User: The target is a 2Fe-2S ferredoxin-type domain-containing protein from Bilateria.

Target sequence: MISVTFVNRDGDSMKVKAKVGDTFLDAAINNDVDLEGFGACEGTLSCSTCHIIFKKEDFDKLPDKPSDEEMDMLDLAYGLCDTSRLGCQITLTESMDGIVVTVPAQVADARNR

Starting minibinder: NRVRRVVKELLMIMEDIVQDVVELLDELGIKDQRIRKSIIPRVANRIREIMSIILYRVALEEQ

Backbone model:
């Protein structure tokens, strides 16, 4: 088990214990983290609602680069930045213990375009 | 350039359809993860197959 902290744009901090081998999405779902609209497609890489933002240092240490499919879907995300990833595509490792990720506000719904 | 614009439009449509399916499962009270994991990825993958066909035809027209 490792510690993962989700911080929303309002500054609310939600710290959970998650299993190595789960994704960031799994960590949020399994611990009932209250992030409205997060993970709407349940990890099928058919939405951008599991968008998380890493600190640069943490981002550079990520073991896998995003696939072309992740990059295309991520391009639809609200608040996209250079350290953005889709949380359903990143598997937790032991080295991530204590990691803090930011969840942007989900004010823009793809359906409202 | 046109192909990329069509990709974005198709991805937005896929997101809408998948979210509609998820909302329907919620409305029907289907909370069993085995059922949801058998339905939601299947829908998403089918839409991706259709998108591949559409994008192939669009790419041919641009040439």
């Amino acid at each position: 088990m490792i510690s993962v902290t989700f911080v929303n744009r309002d500054g609310d901090s939600m710290k959970v214990k998650a299993k190595v081998g789960d994704t960031f999405l799994d960590a949020a779902i399994n611990n009932d983290v209250d992030l409205e609209g997060f993970g709407a497609c349940e990890g099928t890489l058919s939405c951008s609602t599991c968008h998380i933002i890493f600190k640069k240092e943490d981002f550079d240490k990520l073991p896998d680069k995003p696939s072309d499919e992740e990059m295309d879907m991520l391009d639809l995300a609200y608040g996209l930045c250079d350290t953005s990833r889709l949380g359903c595509q990143i598997t937790l490792t032991e080295s991530m213990d204590g990691i803090v990720v930011t969840v942007p506000a989900q004010v823009a719904d793809a359906r409202n375009r | 350039n046109r192909v990329r614009r069509v990709v974005k439009e198709l991805l937005m449509i896929m997101e809408d359809i998948v979210q509609d399916v998820v909302e329907l499962l919620d409305e029907l009270g289907i909370k069993d993860q085995r059922i949801r994991k058998s339905i939601i990825p299947r829908v998403a993958n089918r839409i991706r197959e259709i998108m591949s066909i559409i994008l192939y035809r669009v790419a041919l027209e641009e040439q």

Every structure and outcome here is a computed prediction, not a laboratory measurement.

The first step makes two replacements in the binder, D16E and R48N. What happens?

Advisor: Asp16, on the binder's first helix, forms a salt bridge with target Arg111, while Arg48, on the second, hydrogen-bonds to the target backbone at Thr44 and Leu45. The pair is expected to reduce affinity, so the starting design remains the current lead. No reliable bound arrangement emerges. Asparagine may be too short to reach that backbone, but either replacement could be responsible.

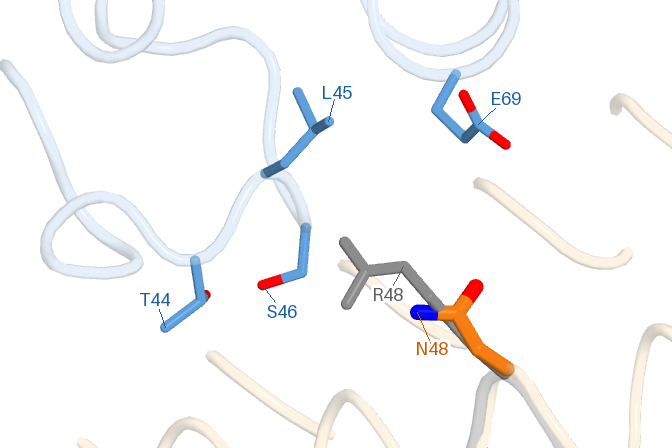
R48N near target Thr44, Leu45, Ser46 and Glu69, with the old side chain gray, the new one orange and target residues blue. In every panel, a dashed line is a polar contact in that particular model; some don't hold up in repeat predictions, and the text doesn't count them.

User: What about R4L with R36K?

Advisor: Both arginines form salt bridges, Arg4 with target Asp75 and Arg36 with target Glu42. Computed binding stays about level, and neither replacement is kept. Leu4 finds no lasting partner and Lys36 only grazes Glu42, while binder Ile40 gains contact with target Cys41. These two bridges seem dispensable in this setting.

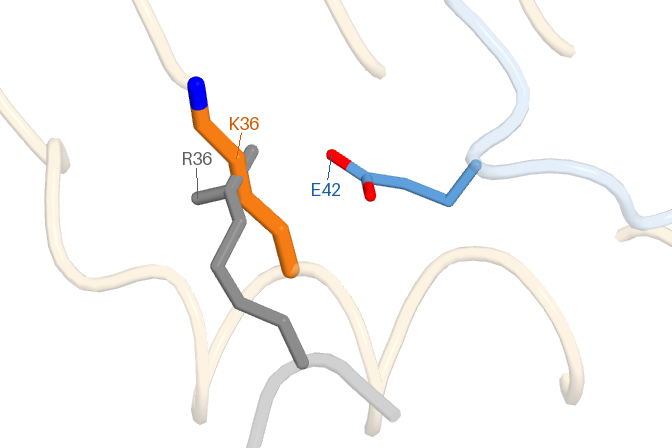
R36K beside target Glu42.

User: How does Q19I fare?

Advisor: Gln19, on the first helix, rests against target Ala40 and Arg111. The variant is predicted to bind better and becomes the current lead. Ile19 retains only the Ala40 contact, and binder Met14 now reaches target Met73, although binder Arg48 loses its bond to target Thr44. A compact hydrophobic side chain probably suits the alanine's methyl group better than a polar amide does.

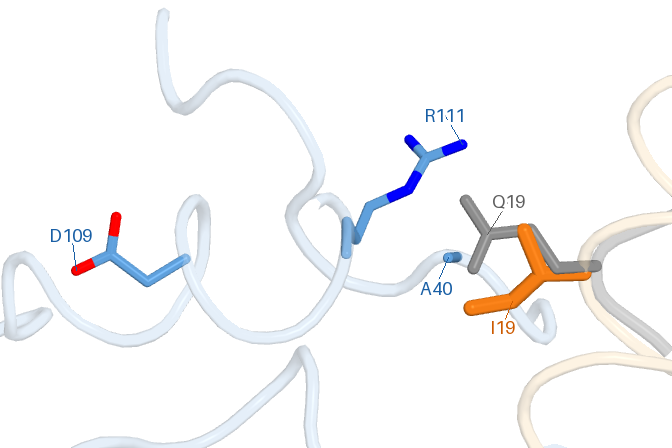
Q19I with target Ala40, Asp109 and Arg111.

User: And L11F together with A44N?

Advisor: Leu11 sits against Asp72 and Met73 on a target helix, and Ala44, on the binder's second helix, just brushes target Ser46. Computed binding goes down sharply, so both are dropped. Phe11 keeps the same partners, and Asn44 adds hydrogen bonds to target Ser46 and the Thr44 backbone, so the contacts do not explain the loss. Either larger side chain might crowd a close fit.

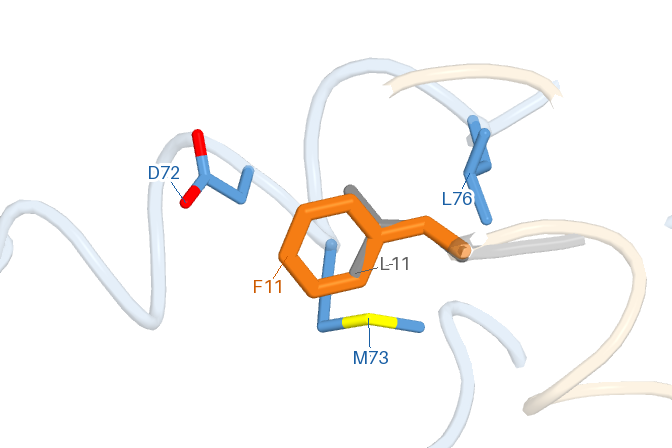
L11F with target Asp72, Met73 and Leu76.

User: What does M14E do?

Advisor: Met14, on the first helix, touches target Ser46 and Met73. This replacement is computed to be unfavorable, and methionine stays. Glu14 hydrogen-bonds to Ser46 but loses Met73. The new bond probably cannot repay the lost hydrophobic contact and the cost of drawing a charge out of water.

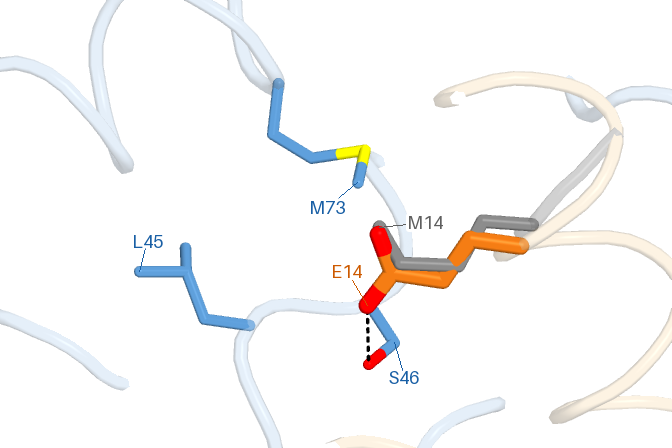
M14E near target Leu45, Ser46 and Met73.

User: The next step pairs I19W with Q33W. What is the result?

Advisor: Ile19 lies against target Ala40, and Gln33, on the second helix, hardly reaches target Glu42. The variant is predicted to bind far worse and is set aside. Its placement on the target is too uncertain to read contacts from. A bulky indole may not fit beside this target loop, though the two tryptophans cannot be judged separately.

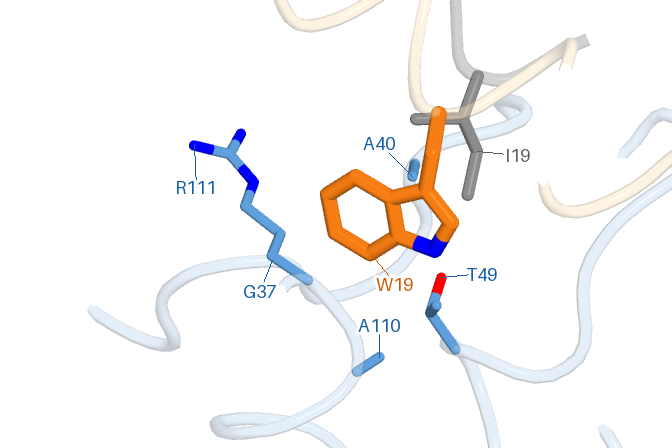
I19W among target Gly37, Ala40, Thr49, Ala110 and Arg111.

User: What follows from V22S?

Advisor: Val22, on the first helix, makes only glancing contact with target Ala40 and Glu42. Serine is expected to enhance affinity and joins the current lead. Ser22 settles against Ala40, binder Ile19 shifts from Ala40 to target Thr49, and binder Gln33 engages target Ile29 and Glu42. Binder Met14 and Val18 give up some packing. The smaller side chain may let the helices seat differently against the loop.

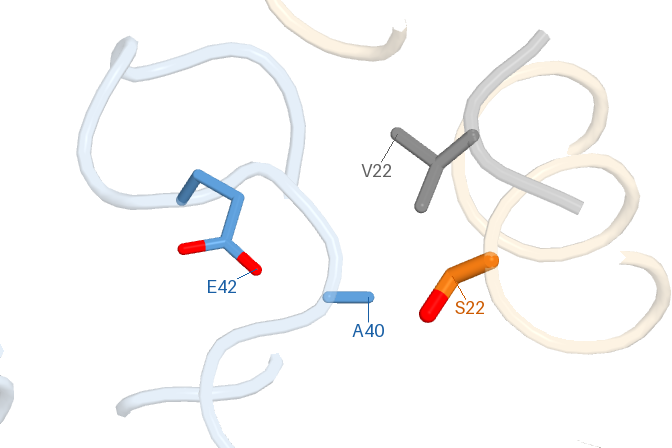
V22S beside target Ala40 and Glu42.

User: How about R36Q and R48P?

Advisor: Arg36 pairs with target Glu42, and Arg48 both bridges to target Glu69 and bonds to the target backbone at Thr44 and Leu45. The combination is computed to be strongly unfavorable, so the arginines stay. No dependable complex is predicted. Both positive charges facing acidic partners are gone, and proline may also distort the second helix, but their shares of the loss are unknown.

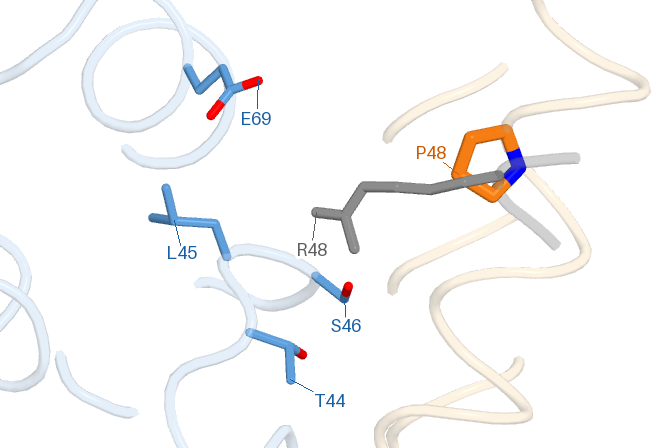
R48P near target Thr44, Leu45, Ser46 and Glu69.

User: What happens with K8Y plus V18T?

Advisor: On the first helix, Lys8 touches target Leu76 and Val18 touches target Cys41. Computed binding goes down, leaving the current lead unchanged. Tyr8 and Thr18 keep those partners, and Thr18 adds a hydrogen bond to target Ser46, while binder Gln33 loses its bond to target Glu42. The cost could lie in added polarity beside Cys41 or in removing a positive charge near an acidic target helix.

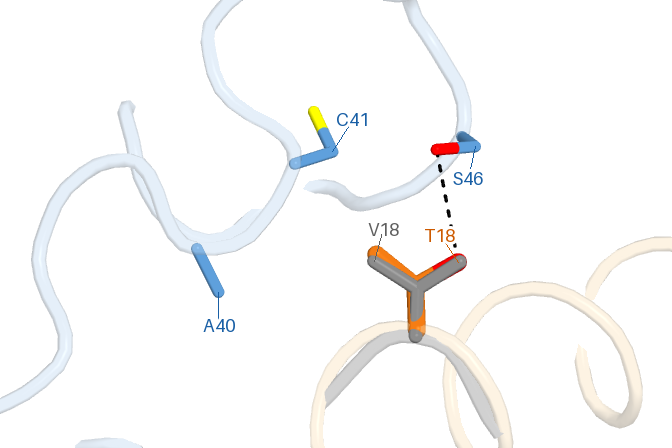
V18T with target Ala40, Cys41 and Ser46.

User: And E15D?

Advisor: Glu15, midway along the first helix, contacts target Cys47 and Met73, hydrogen-bonds to the side chain and backbone of target Ser48, and pairs with target Arg113. Aspartate is expected to reduce affinity and is not kept. Asp15 holds on to Cys47 and Ser48 and trades Met73 for target Leu76, but the salt bridge disappears, as does binder Met12's packing against Arg113. With the charge unchanged, shorter reach is the likely cause.

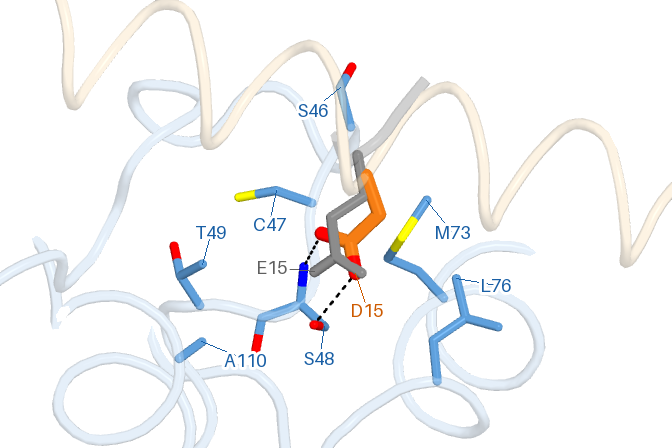
E15D among target Ser46, Cys47, Ser48, Met73 and Leu76.

User: What is predicted for M12R?

Advisor: Met12 leans on target Leu76 and Arg113, and its backbone hydrogen-bonds to the latter. The variant is predicted to bind about as well, and the current lead keeps methionine. Arg12 preserves these contacts while bringing its charge close to Arg113. Its long aliphatic stem may stand in for methionine well enough to make that repulsion tolerable.

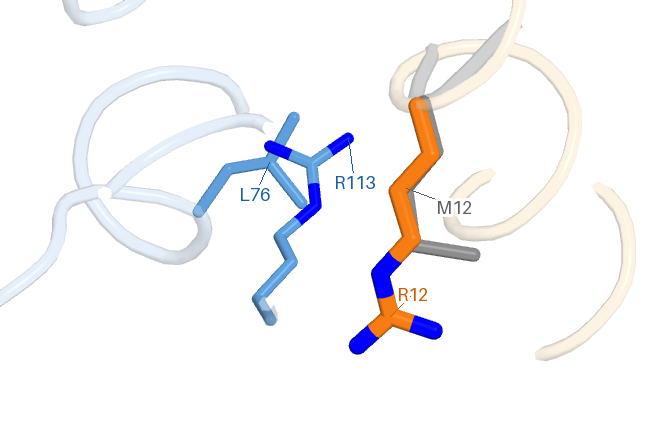
M12R beside target Leu76 and Arg113.

User: This step combines V7R and Q33R. How does it compare?

Advisor: Val7, on the first helix, has no consistent target partner, while Gln33 touches target Ile29 and hydrogen-bonds to target Glu42. Computed binding goes up, and both replacements are carried forward. Arg7 forms a salt bridge with target Asp72, and Arg33 bridges target Asp26 and Glu42 while staying against Ile29. Matching these acidic patches with positive charge probably helps, though neither arginine can be credited alone.

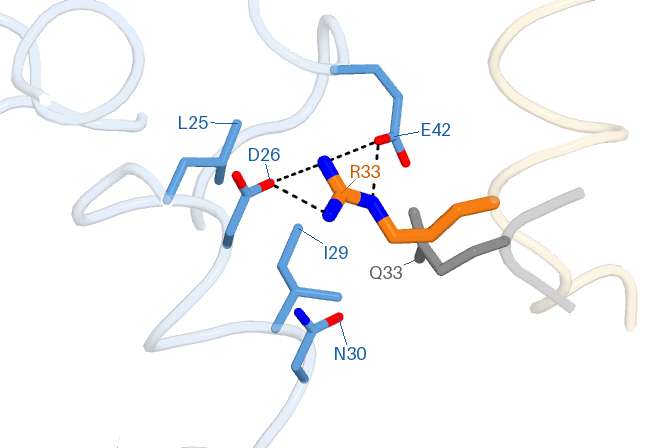
Q33R among target Leu25, Asp26, Ile29, Asn30 and Glu42.

User: What about K37R with P41E?

Advisor: Both lie on the second helix, Lys37 against target Glu42 and Pro41 against target Thr44. The pair is computed to be favorable and enters the current lead. Both contacts persist, and Arg37 adds a hydrogen bond to the Glu42 backbone. Binder Ser22 also bonds to the backbone of target Ala40, while binder Met14 and Glu15 pick up target Met73 and Leu76, respectively. The gain may come from arginine's extra bond, a more regular helix without proline, or both.

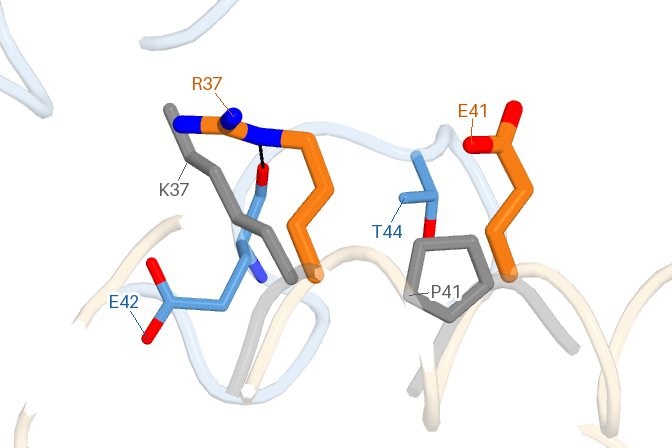
K37R and P41E beside target Glu42 and Thr44.

User: How does E15K turn out?

Advisor: Glu15 now touches target Cys47 and Leu76, with its bonds to target Ser48 and Arg113 intact. With lysine the design is predicted to bind worse, so glutamate stays. Lys15 packs similarly and bonds to the Ser48 side chain and Leu76 backbone, but loses the Ser48 backbone and the salt bridge. Binder Met12 also lets go of Arg113. As with aspartate, failing to hold that arginine is a plausible cause.

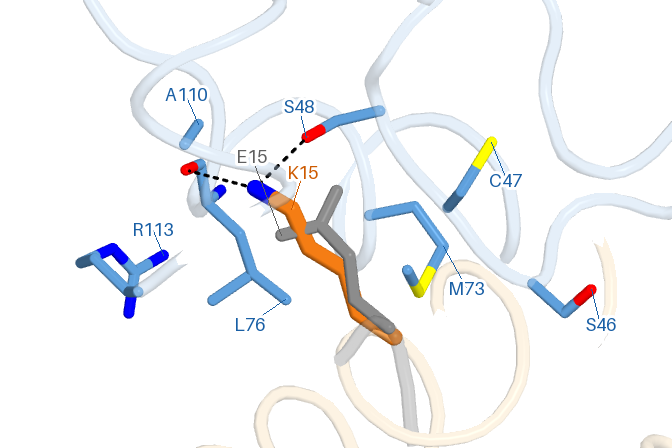
E15K among target Cys47, Ser48, Leu76 and Arg113.

User: What does I40F change?

Advisor: Ile40, on the second helix, rests on target Cys41. Expected affinity is essentially unchanged, and isoleucine is retained. Phe40 spreads across target Ala40, Cys41 and Glu42, and binder Arg33 gains a bond to target Asn30. However, binder Ser22 loses its bond to Ala40 and binder Glu41 leaves target Thr44, so gains and losses may cancel.

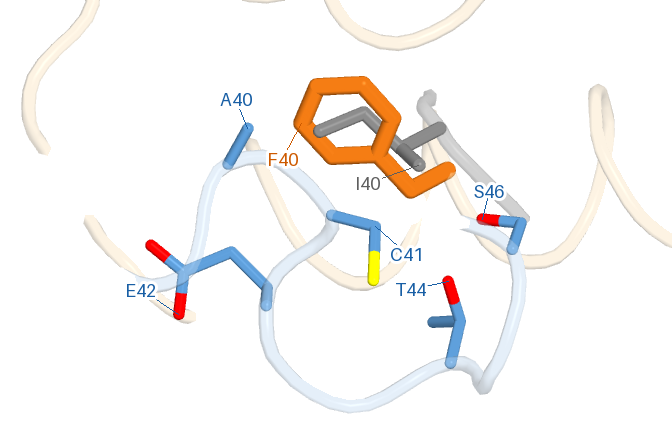
I40F with target Ala40, Cys41, Glu42, Thr44 and Ser46.

User: And E41K?

Advisor: Binder Glu41 lies against target Thr44. The charge reversal is computed to be roughly neutral and is not adopted. Lys41 touches the same threonine, while binder Arg48 loses its bond to that residue's backbone and gains packing against target Glu69. The sign of the charge at position 41 appears to matter little.

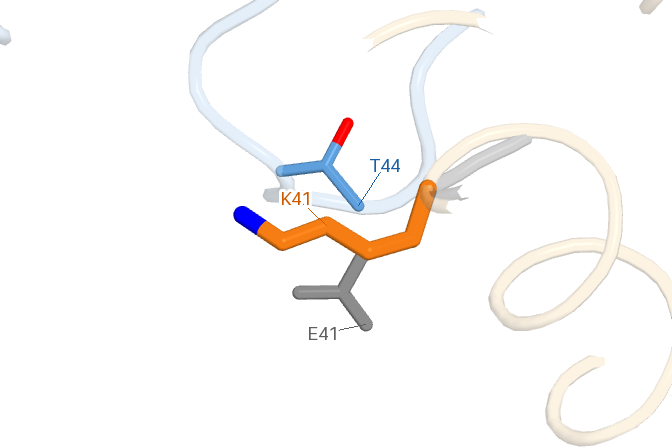
E41K beside target Thr44.

User: Which design is best overall?

Advisor: It carries V7R, Q19I, V22S, Q33R, K37R and P41E, and is predicted to bind far better than the start, with a confidently modelled interface.

Final sequence: NRVRRVRKELLMIMEDIVIDVSELLDELGIKDRRIRRSIIERVANRIREIMSIILYRVALEEQ

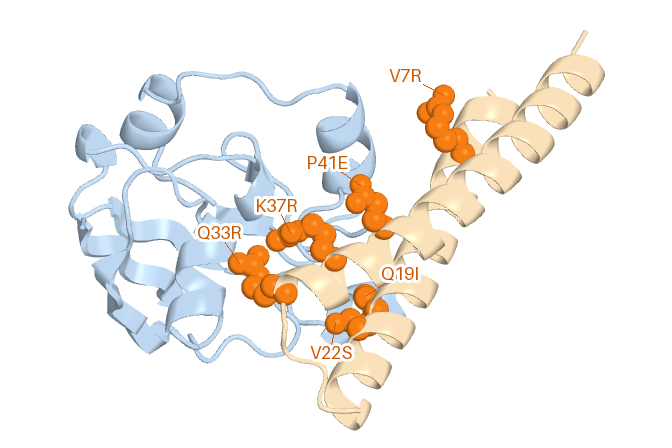
The final complex, with the target pale blue, the binder pale orange and side chains that differ from the start as orange spheres.

User: What does this target want from a binder?

Advisor: On the binder's first helix, the predictions favor glutamate at 15, with the length and charge to link target Ser48 and Arg113. Around it, binder Leu11, Met14 and Val18 supply nonpolar packing against target Met73 or Cys41. Compact hydrophobic isoleucine is preferred at 19 and small serine at 22. Binder Lys8 pairs with target Asp75, and binder Asp20 and Glu23 with target Arg111.

On the second helix, the favored design presents arginines at 33, 36, 37 and 48 to target Asp26, Glu42, Glu69 and the loop backbone. Their support comes from paired replacements, and lysine appears tolerable at 36. Binder Arg7's role is less certain, since its salt bridge is not among the final contacts. Binder positions 12, 40 and 41 allow some variation.

The predictions argue against shortening Glu15, reversing its charge or placing an acid at 14. With less certainty about the individual culprits, they also disfavor added bulk at 11 and 44, tryptophans at 19 and 33, tyrosine at 8 with threonine at 18, and giving up Arg48. An extra hydrogen bond does not by itself improve predicted binding.